# A nanobody against a CheX-like chemotaxis phosphatase

A surface that mixes hydrocarbon with charge poses a double problem: a binder must cover the nonpolar groups without stripping water from charged ones it cannot pair. The site on this CheX-like chemotaxis phosphatase from Pseudonocardiaceae is such a surface, largely helical, with leucine, isoleucine and valine interspersed among acidic residues. All structures and binding effects described here come from computational prediction, and none from experiment.

Target sequence: MTEALPVPKQVRDVLSDLFNKDVTVNIADVPSADDVSAVAVYTRDPGMTLHGVIGFDLQLAANAAAAMGLVPPGGAEACVEDGELSGLLTDILKEVCNILTVLFTRDGGPHVKFNALYTPAAAITGDIRPHLAALGNRLDLKVDIAGGYKGGMLSVVATP

Starting nanobody: QVQLQESGGGLVQPGGSLRLSCAASGSGVNFTPDGWYRQAPGKQREQVATIRVFVGTNYADSVKGRFTISRDNAKNTVYLQMNSLKPEDTAVYYCNARSFSISKPSTRSWGQGTQVTVSS

Predicted complex (target, then binder):
């Protein structure tokens, strides 16, 4: 039994299928905490134990949501200029995060579920923020989405 | 493998109603039945209605106010109530489930479809 995170190609393929667009990913450095604008929290049973988090910079959060919801790229650009997601793009990003639960799911592993999305950056609570900075079991990617959308940074971090 | 079974189609007069059902069965995959699509002869398959966890329901403009999508999670079944049917609603109706996995390619699973014919 391994709790290994997916390899970059597997993340790329999930995102490409989710958006129905070509996606490229590249391994990147751990982002600065100031660059993370949205965090999805994932829990496992029993007791809703924290299992992992997925962090997005604002550009990826907006563009991934827009691509998923078939909102034109200009709608994502407006959110980036405003410094926060619209209500519509926030709800669509929750749909994305719900599907991204598969990044933590393994045969024989615990049942993991999407718990909550925290955005904008000021809403990311102090009990979640250390998990974004945790070293060890993490995957940090530069993600690019075709079709006129912009890319951004994705961090997948699992708890030991 | 996920298997999808559509039912409830048939021949109906204009102004009539039908209720389509899509039952999903199978094992070993993450999937979420999320919508109904249709394909008329010589046309591309088009989205008719979707039902999502966070954004809710969405309908093609041509069916708004006439069609209602719903879901029974206990039965893993999605329904489409079609009222005030018109000849232009004539098509094969398909439901779909998307299955996402890190170890296998994601797929849209489609059933065989159910024919809806609206004519005098």
């Amino acid at each position: 039994m391994t709790e290994a995170l997916p390899v970059p190609k597997q993340v790329r393929d999930v995102l490409s299928d989710l958006f129905n667009k070509d996606v490229t990913v590249n391994i990147a450095d751990v982002p600065s905490a100031d660059d993370v604008s949205a965090v999805a929290v994932y829990t496992r049973d029993p007791g809703m134990t924290l299992h992992g988090v997925i962090g997005f910079d604002l550009q990826l959060a907006a563009n991934a949501a827009a691509a998923m919801g078939l909102v034109p790229p200009g709608g994502a650009e407006a959110c980036v200029e405003d410094g926060e997601l619209s209500g519509l793009l926030t709800d669509i990003l929750k749909e994305v995060c719900n599907i991204l639960t598969v990044l933590f799911t393994r045969d024989g592993g615990p049942h993991v579920k999407f718990n909550a999305l925290y955005t904008p950056a000021a809403a990311i609570t102090g009990d979640i923020r250390p998990h974004l900075a945790a070293l060890g079991n993490r995957l940090d990617l530069k993600v690019d989405i075709a079709g006129g959308y912009k890319g951004g940074m994705l961090s997948v971090v699992a708890t030991p | 493998q996920v298997q999808l079974q559509e039912s409830g189609g048939g021949l109906v007069q204009p102004g009539g109603s039908l209720r389509l059902s899509c039952a999903a069965s199978g094992s070993g995959v993450n999937f979420t039945p999320d919508g109904w699509y249709r394909q008329a002869p010589g046309k591309q398959r088009e989205q008719v209605a979707t039902i999502r966890v966070f954004v809710g329901t969405n309908y093609a403009d041509s069916v708004k106010g006439r069609f209602t999508i719903s879901r029974d999670n206990a039965k893993n079944t999605v329904y489409l109530q079609m009222n005030s049917l018109k000849p232009e609603d004539t098509a094969v109706y398909y439901c779909n489930a998307r299955s996402f996995s890190i170890s296998k390619p994601s797929t849209r699973s489609w059933g065989q479809g159910t024919q809806v014919t609206v004519s005098s």

Numbering is sequential along each chain and follows no antibody scheme. Each mutant is compared with the baseline, the best design up to that point.

At the start, the nanobody's CDR2 loop hydrogen-bonds through its backbone to target Glu95. In CDR3, Phe100 rests on target Asp17, Leu18 and Ile99, with Ile102 and Ser106 making contacts on either side.

## Isoleucine 102 to leucine, serine 106 to alanine

With Leu102 and Ala106 in CDR3, predicted affinity falls. Ile102 lies against target Pro6, Gln10, Val102 and Leu103, while Ser106 hydrogen-bonds to target Asp17. The mutations move a branch point and remove a hydroxyl, but the mutant has no reliable pose to show which matters.

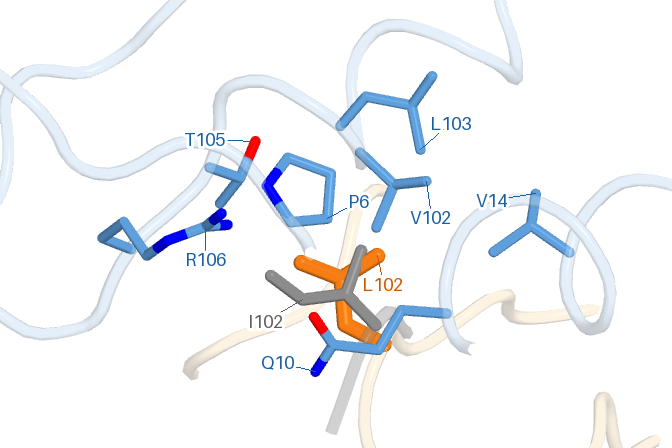
Isoleucine 102 to leucine near target Pro6, Gln10 and Leu103, with the old side chain gray, the new one orange and target residues blue. Each close-up shows one of several predicted models, with close polar atoms joined by dashes; the description keeps to bonds found in a majority of the models.

## Valine 53 to lysine, phenylalanine 54 to arginine

The mutant carrying Lys53 and Arg54 in CDR2 is predicted to bind more weakly, and its placement is uncertain. Both original backbones bond to target Glu95, and Phe54 also touches target Lys94, Asn98 and Phe114. Positive charges might seem to suit the glutamate, but may not repay the loss of nonpolar surface.

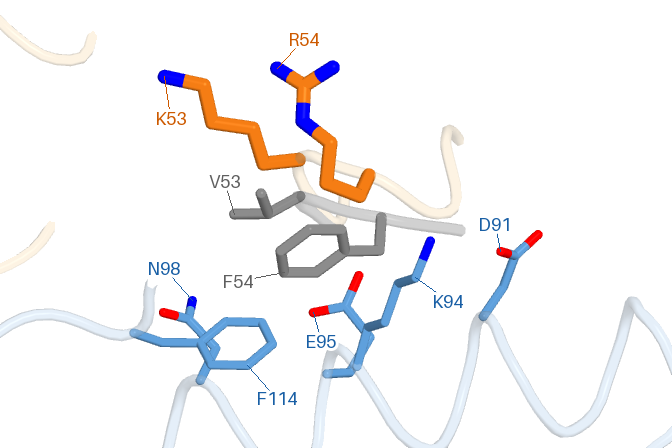
Valine 53 to lysine and phenylalanine 54 to arginine, overlaid on the earlier pose near target Lys94, Glu95 and Phe114.

## Arginine 52 to tyrosine, valine 55 to isoleucine, arginine 98 to tyrosine

Tyr52 and Ile55 in CDR2, with Tyr98 in CDR3, send computed binding down. Val55 sits against target Asp91 and Ile92, whereas the arginines only graze the target. No dependable pose emerges, though shedding positive charge may be costly near an acidic surface.

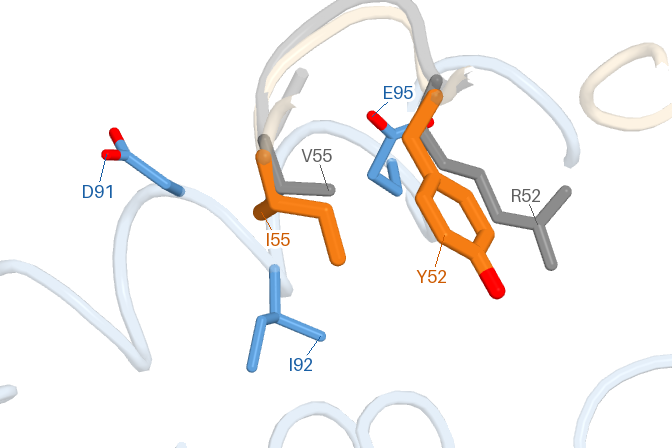
Valine 55 to isoleucine and arginine 52 to tyrosine near target Asp91, Ile92 and Glu95.

## Phenylalanine 100 to tyrosine, serine 106 to glycine

When CDR3 takes Tyr100 and Gly106, the modelled interface deteriorates and the pose becomes uncertain. Tyrosine may bring an unpaired hydroxyl toward target Leu18 and Ile99, while glycine could loosen the backbone that holds target Asp17.

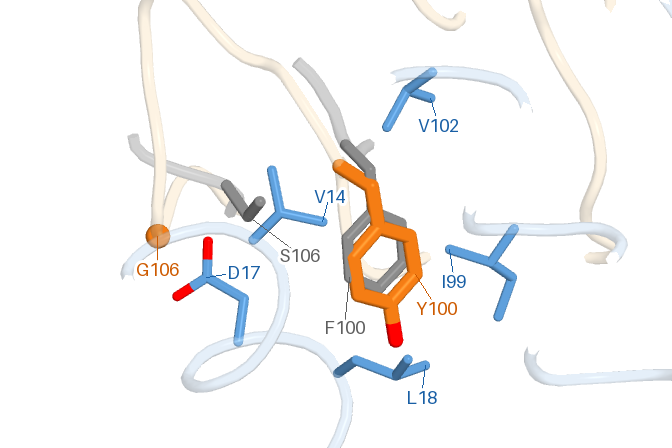
Phenylalanine 100 to tyrosine and serine 106 to glycine near target Asp17, Leu18 and Ile99.

## Valine 53 to alanine, glycine 56 to isoleucine

With Ala53 and Ile56 in CDR2, predicted affinity rises, making this mutant the baseline. Position 53 trades its backbone bond to target Glu95 for contact with target Ile92, and position 56, previously free, meets target Gly69.

Nanobody residues 54 and 55 also release target Glu95, and Phe54 leaves target Phe114. In exchange, the nanobody's Arg52 contacts target Met68 and bonds to its backbone, and Asn30 reaches target Val102. The smaller alanine may let the loop settle differently.

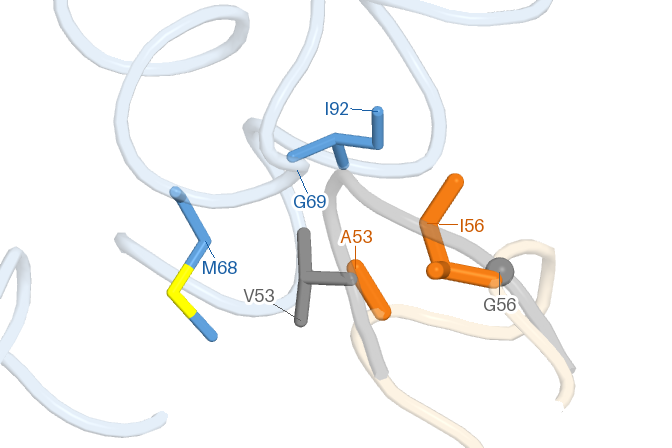
Valine 53 to alanine and glycine 56 to isoleucine near target Met68, Gly69 and Ile92, with the old binder overlaid on the new pose.

## Threonine 32 to isoleucine, isoleucine 56 to serine, lysine 104 to glutamate, proline 105 to arginine

Combining Ile32 in CDR1, Ser56 in CDR2, and Glu104 and Arg105 in CDR3 sends computed binding up, and all are carried forward. Ile32 packs against target Ile99, which threonine only brushed. Ser56 replaces a nonpolar contact with a hydrogen bond to the target's Gly69 backbone. Position 104 remains uninvolved.

Where proline hardly reached target Asp17, Arg105 forms salt bridges with target Asp13 and Asp17, carboxylates about a helical turn apart. Elsewhere, the nanobody's Asn30 and Arg52 gain bonds to the target backbone, while its Arg98 loses a salt bridge to target Asp17. The new charge pairing probably helps, but its share cannot be separated.

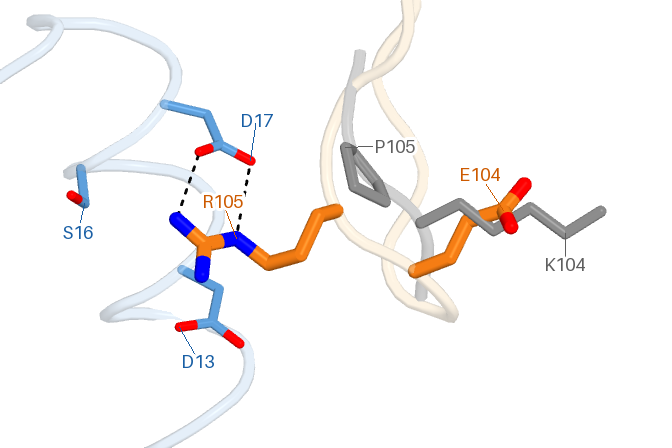
Proline 105 to arginine and lysine 104 to glutamate near target Asp13, Ser16 and Asp17.

## Alanine 53 to isoleucine, arginine 98 to lysine, serine 101 to leucine

The modelled interface deteriorates with Ile53 in CDR2 and Lys98 and Leu101 in CDR3. Ile53 keeps target Met68 but exchanges target Ile92 for Glu95, a poorer partner for hydrocarbon. Arg98 bonds to the backbones of target Asp17 and Leu18, whereas lysine, with fewer donors, holds only the former. Leu101 adds little contact.

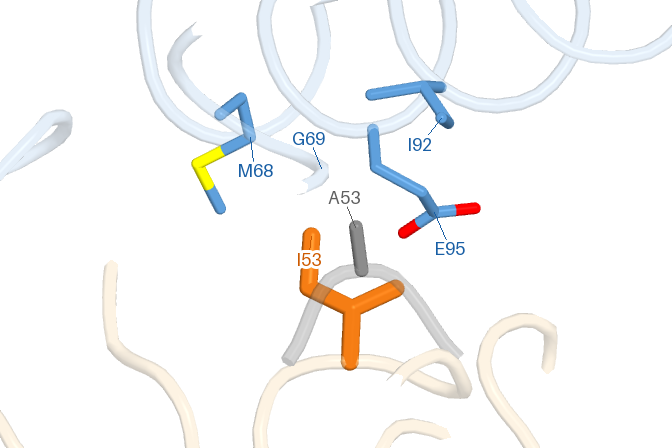
Alanine 53 to isoleucine near target Met68, Ile92 and Glu95.

## Alanine 53 to leucine, valine 55 to threonine, serine 56 to threonine, arginine 105 to leucine

With Leu53, Thr55 and Thr56 in CDR2 and Leu105 in CDR3, predicted affinity falls sharply, leaving no trustworthy pose. Leucine cannot replace arginine's salt bridges to target Asp13 and Asp17. Leu53 may also crowd target Met68 and Ile92, where alanine fits.

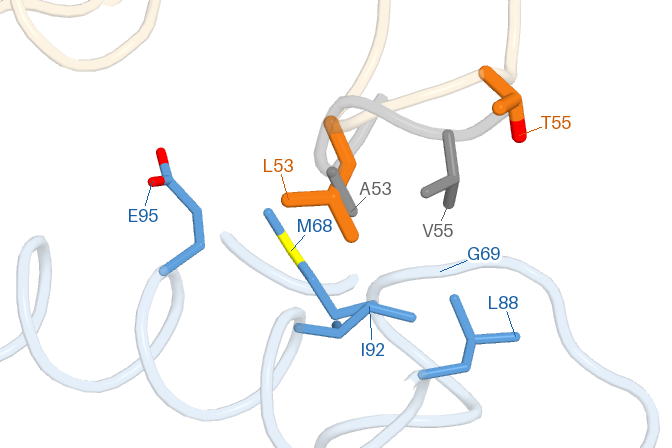
Alanine 53 to leucine and valine 55 to threonine near target Met68, Leu88 and Ile92.

## Valine 55 to alanine, phenylalanine 100 to tyrosine, serine 101 to tyrosine, arginine 105 to lysine

Computed binding goes far down for Ala55 in CDR2 plus Tyr100, Tyr101 and Lys105 in CDR3. Val55 and Ser101 make only marginal contact in the baseline, so suspicion falls on the hydroxyl at 100 and on lysine's smaller capacity to bridge the target's aspartates. With the pose unresolved, both remain conjectures.

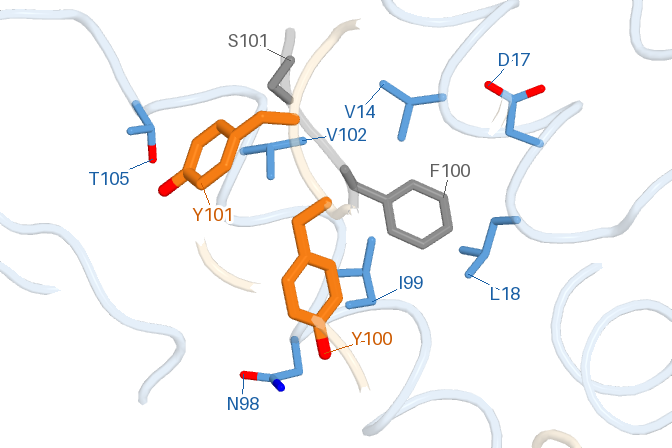
Phenylalanine 100 to tyrosine and serine 101 to tyrosine, overlaid on the earlier pose near target Leu18, Ile99 and Val102.

## Asparagine 30 to valine, phenylalanine 54 to glycine, serine 106 to alanine

Bearing Val30 in CDR1, Gly54 in CDR2 and Ala106 in CDR3, this mutant is predicted to bind more tightly and becomes the baseline. Asn30's bonds to the backbones of target Asn98 and Ile99 give way to valine packing against target Thr101 and Val102. Gly54 abandons the ring's contacts with target Asp91 and Ile92. Ala106 lacks the hydroxyl but retains the backbone bond to target Asp17.

The nanobody's Ser27 now bonds to target Asp107 and its Phe100 reaches target Val102, although Arg52 loses bonds to target Phe19 and Ala67. Better nonpolar coverage around target Val102 may outweigh the losses.

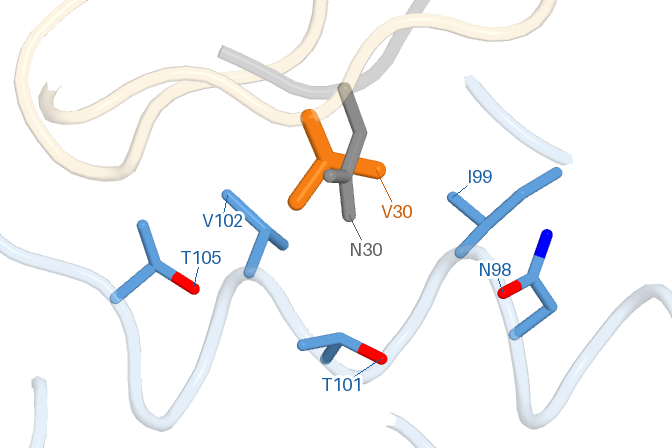
Asparagine 30 to valine near target Asn98, Thr101 and Val102.

## Serine 101 to lysine, isoleucine 102 to leucine, arginine 105 to proline

Placing Lys101, Leu102 and Pro105 in CDR3 makes predicted affinity fall. Lys101 gains a salt bridge to target Asp107, which loses its bond to the nanobody's Ser27. Leu102 touches target Pro6 and Val102 but lets go of target Gln10, now bonded by the nanobody's Ser103. Proline forfeits the salt bridges to target Asp13 and Asp17, and the new ion pair apparently does not compensate.

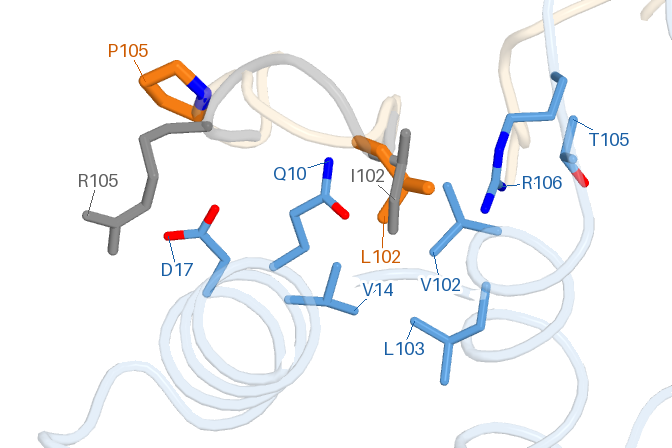
Isoleucine 102 to leucine and arginine 105 to proline near target Gln10, Asp17 and Val102.

## Phenylalanine 31 to valine, isoleucine 102 to leucine

With Val31 in CDR1 and Leu102 in CDR3, the modelled interface improves, and both enter the baseline. Leu102 preserves isoleucine's packing on target Pro6 and Gln10 and the backbone bond to the latter, while also reaching target Leu103. Position 31 has no lasting contact before or after, though it could act indirectly. Leucine's earlier setbacks may therefore reflect its companion mutations or a different baseline.

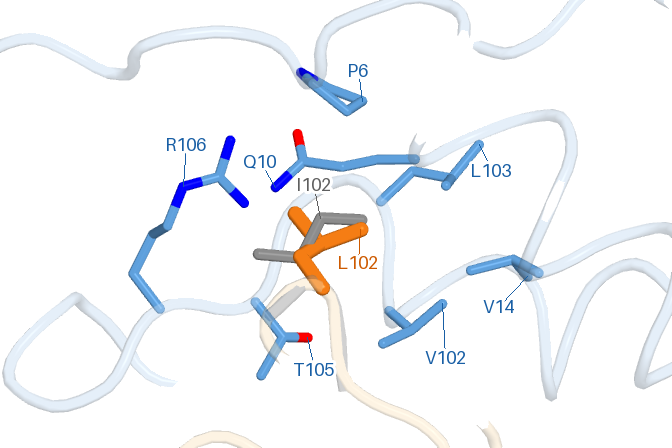
Isoleucine 102 to leucine near target Pro6, Gln10 and Leu103.

## Glycine 54 to glutamine, arginine 105 to phenylalanine

The mutant with Gln54 in CDR2 and Phe105 in CDR3 is predicted to bind much more weakly. Glutamine, like glycine, merely skims target Glu95. Phe105 still lies against target Asp13 but forms no salt bridges, suggesting that bulk cannot substitute for charge here.

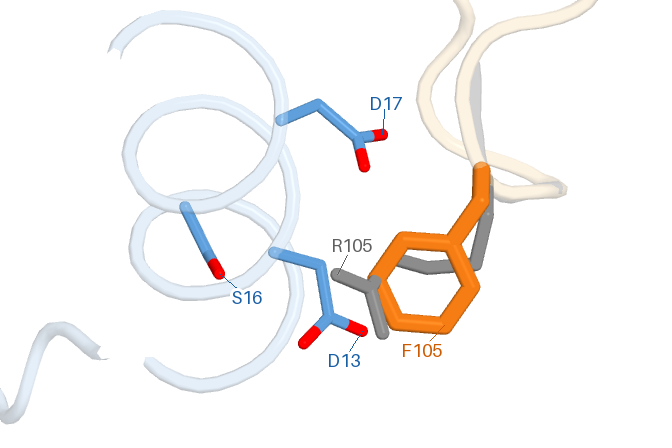
Arginine 105 to phenylalanine near target Asp13, Ser16 and Asp17.

## Glycine 54 to tyrosine, arginine 98 to histidine, phenylalanine 100 to valine

Tyr54 in CDR2, with His98 and Val100 in CDR3, drives computed binding steeply down. Tyrosine scarcely meets target Asp91, and histidine loses arginine's light touch on the target. Val100 keeps target Ile99 and Val102 and gains Val14, but leaves Asp17 and Leu18, probably because it is too short to span the patch. The nanobody's Arg105 also loses its salt bridge to target Asp13.

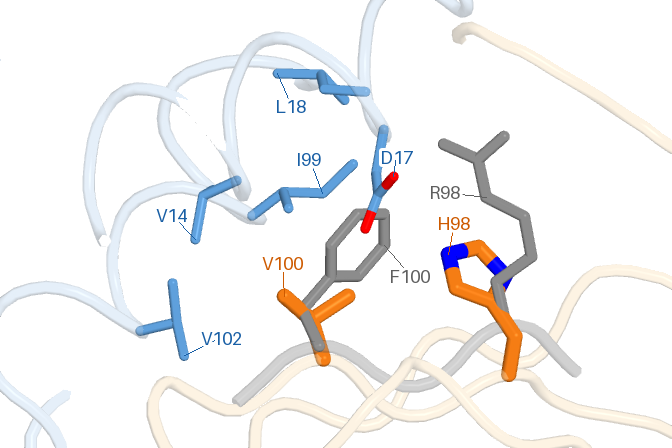
Phenylalanine 100 to valine and arginine 98 to histidine near target Val14, Asp17, Leu18 and Ile99.

## Glycine 28 to glutamate, alanine 106 to valine

With Glu28 in CDR1 and Val106 in CDR3, the modelled interface deteriorates greatly. Val106 preserves alanine's contacts with target Asp17. Glu28, however, presses a carboxylate against target Asp107 where glycine hardly touched, and the nanobody's Ser27 loses its bond there. Repulsion is the likeliest cause, outweighing contacts gained in CDR2.

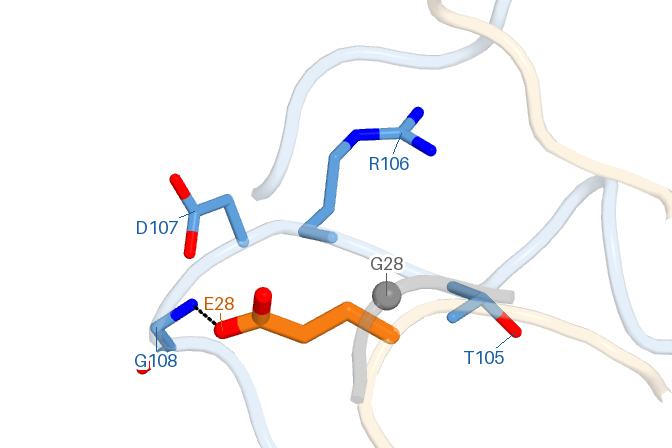
Glycine 28 to glutamate near target Thr105, Arg106 and Asp107.

## Glycine 28 to lysine, arginine 52 to leucine, phenylalanine 100 to valine, alanine 106 to arginine

Predicted affinity falls a long way with Lys28 in CDR1, Leu52 in CDR2, and Val100 and Arg106 in CDR3. Lys28 touches target Asp107 without a salt bridge, and the nanobody's Ser27 again loses its bond, so size may matter at 28 as well as charge. Leu52 keeps target Leu70 but drops the bond to target Met68. Val100 again leaves target Asp17 and Leu18. The nanobody's Arg106 gains a salt bridge to target Asp17 but loses its backbone bond.

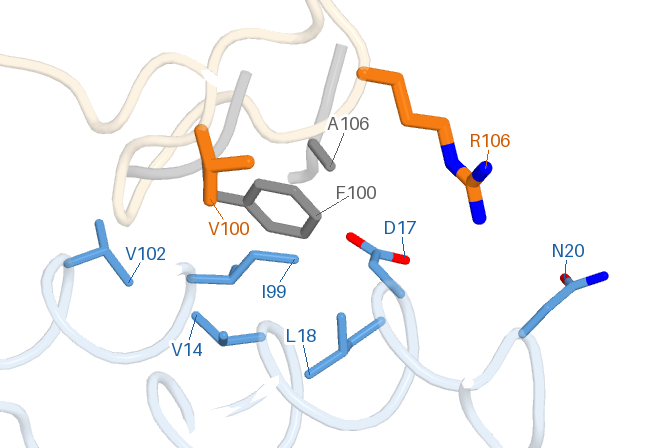
Phenylalanine 100 to valine and alanine 106 to arginine near target Asp17, Leu18 and Ile99.

## Valine 30 to leucine, arginine 52 to asparagine, phenylalanine 100 to aspartate

For Leu30 in CDR1, Asn52 in CDR2 and Asp100 in CDR3, computed binding goes down markedly and no credible pose remains. Aspartate would put negative charge on a nonpolar patch beside target Asp17. Asn52 may be too short to reach the target's Met68 backbone, and Leu30 may fit target Thr101 and Val102 less well.

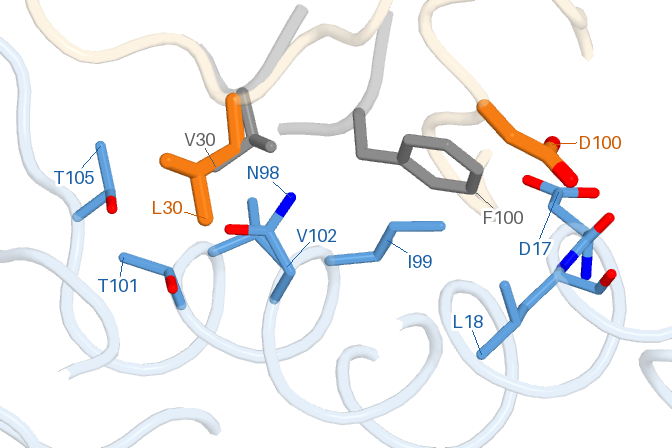
Phenylalanine 100 to aspartate and valine 30 to leucine, overlaid on the earlier pose near target Asp17, Ile99 and Val102.

## The resulting design

The best design is the baseline reached with phenylalanine 31 to valine and isoleucine 102 to leucine. It is predicted to bind far more tightly than the starting nanobody, with a confidently modelled interface.

Final nanobody: QVQLQESGGGLVQPGGSLRLSCAASGSGVVVIPDGWYRQAPGKQREQVATIRAGVSTNYADSVKGRFTISRDNAKNTVYLQMNSLKPEDTAVYYCNARSFSLSERATRSWGQGTQVTVSS

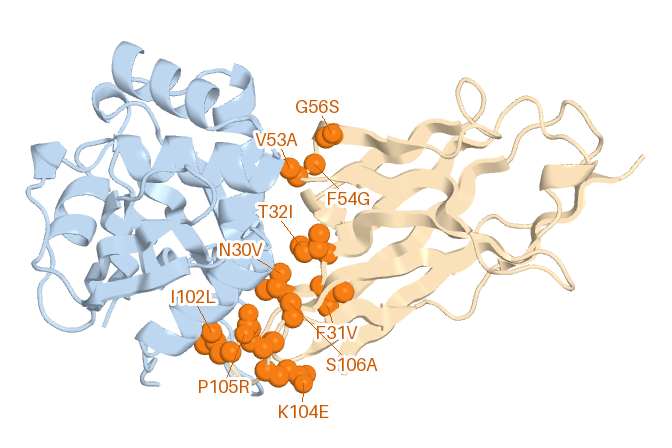
The final complex, with the target pale blue, the binder pale orange and side chains that differ from the start as orange spheres.

## What this target wants

Because the mutations come in groups, these preferences are inferences. The predictions favor a nonpolar core, with nanobody Phe100 spanning target Leu18, Ile99 and Val102, supported by the aliphatic Val30, Ile32 and Leu102. They also favor Arg105 paired with target Asp13 and Asp17, beside a small residue at 106 whose backbone bonds to that same Asp17.

In CDR2, the modelled preference is for Arg52 bonded to the target's Met68 backbone, a small Ala53 against target Met68 and Ile92, and Val55 on target Ile92. Position 54 needs no ring. Polar contacts complete the interface, from nanobody Ser27 to target Asp107 and from framework Asn73 to target Glu95.

The predictions disfavor smaller or more polar residues at nanobody position 100, bulk at 53, and long side chains at 28, especially an acid facing target Asp107. They also disfavor replacing the arginines at 52, 98 and 105: even mutants that keep the charge at 98 or 105 with lysine are predicted to bind more weakly.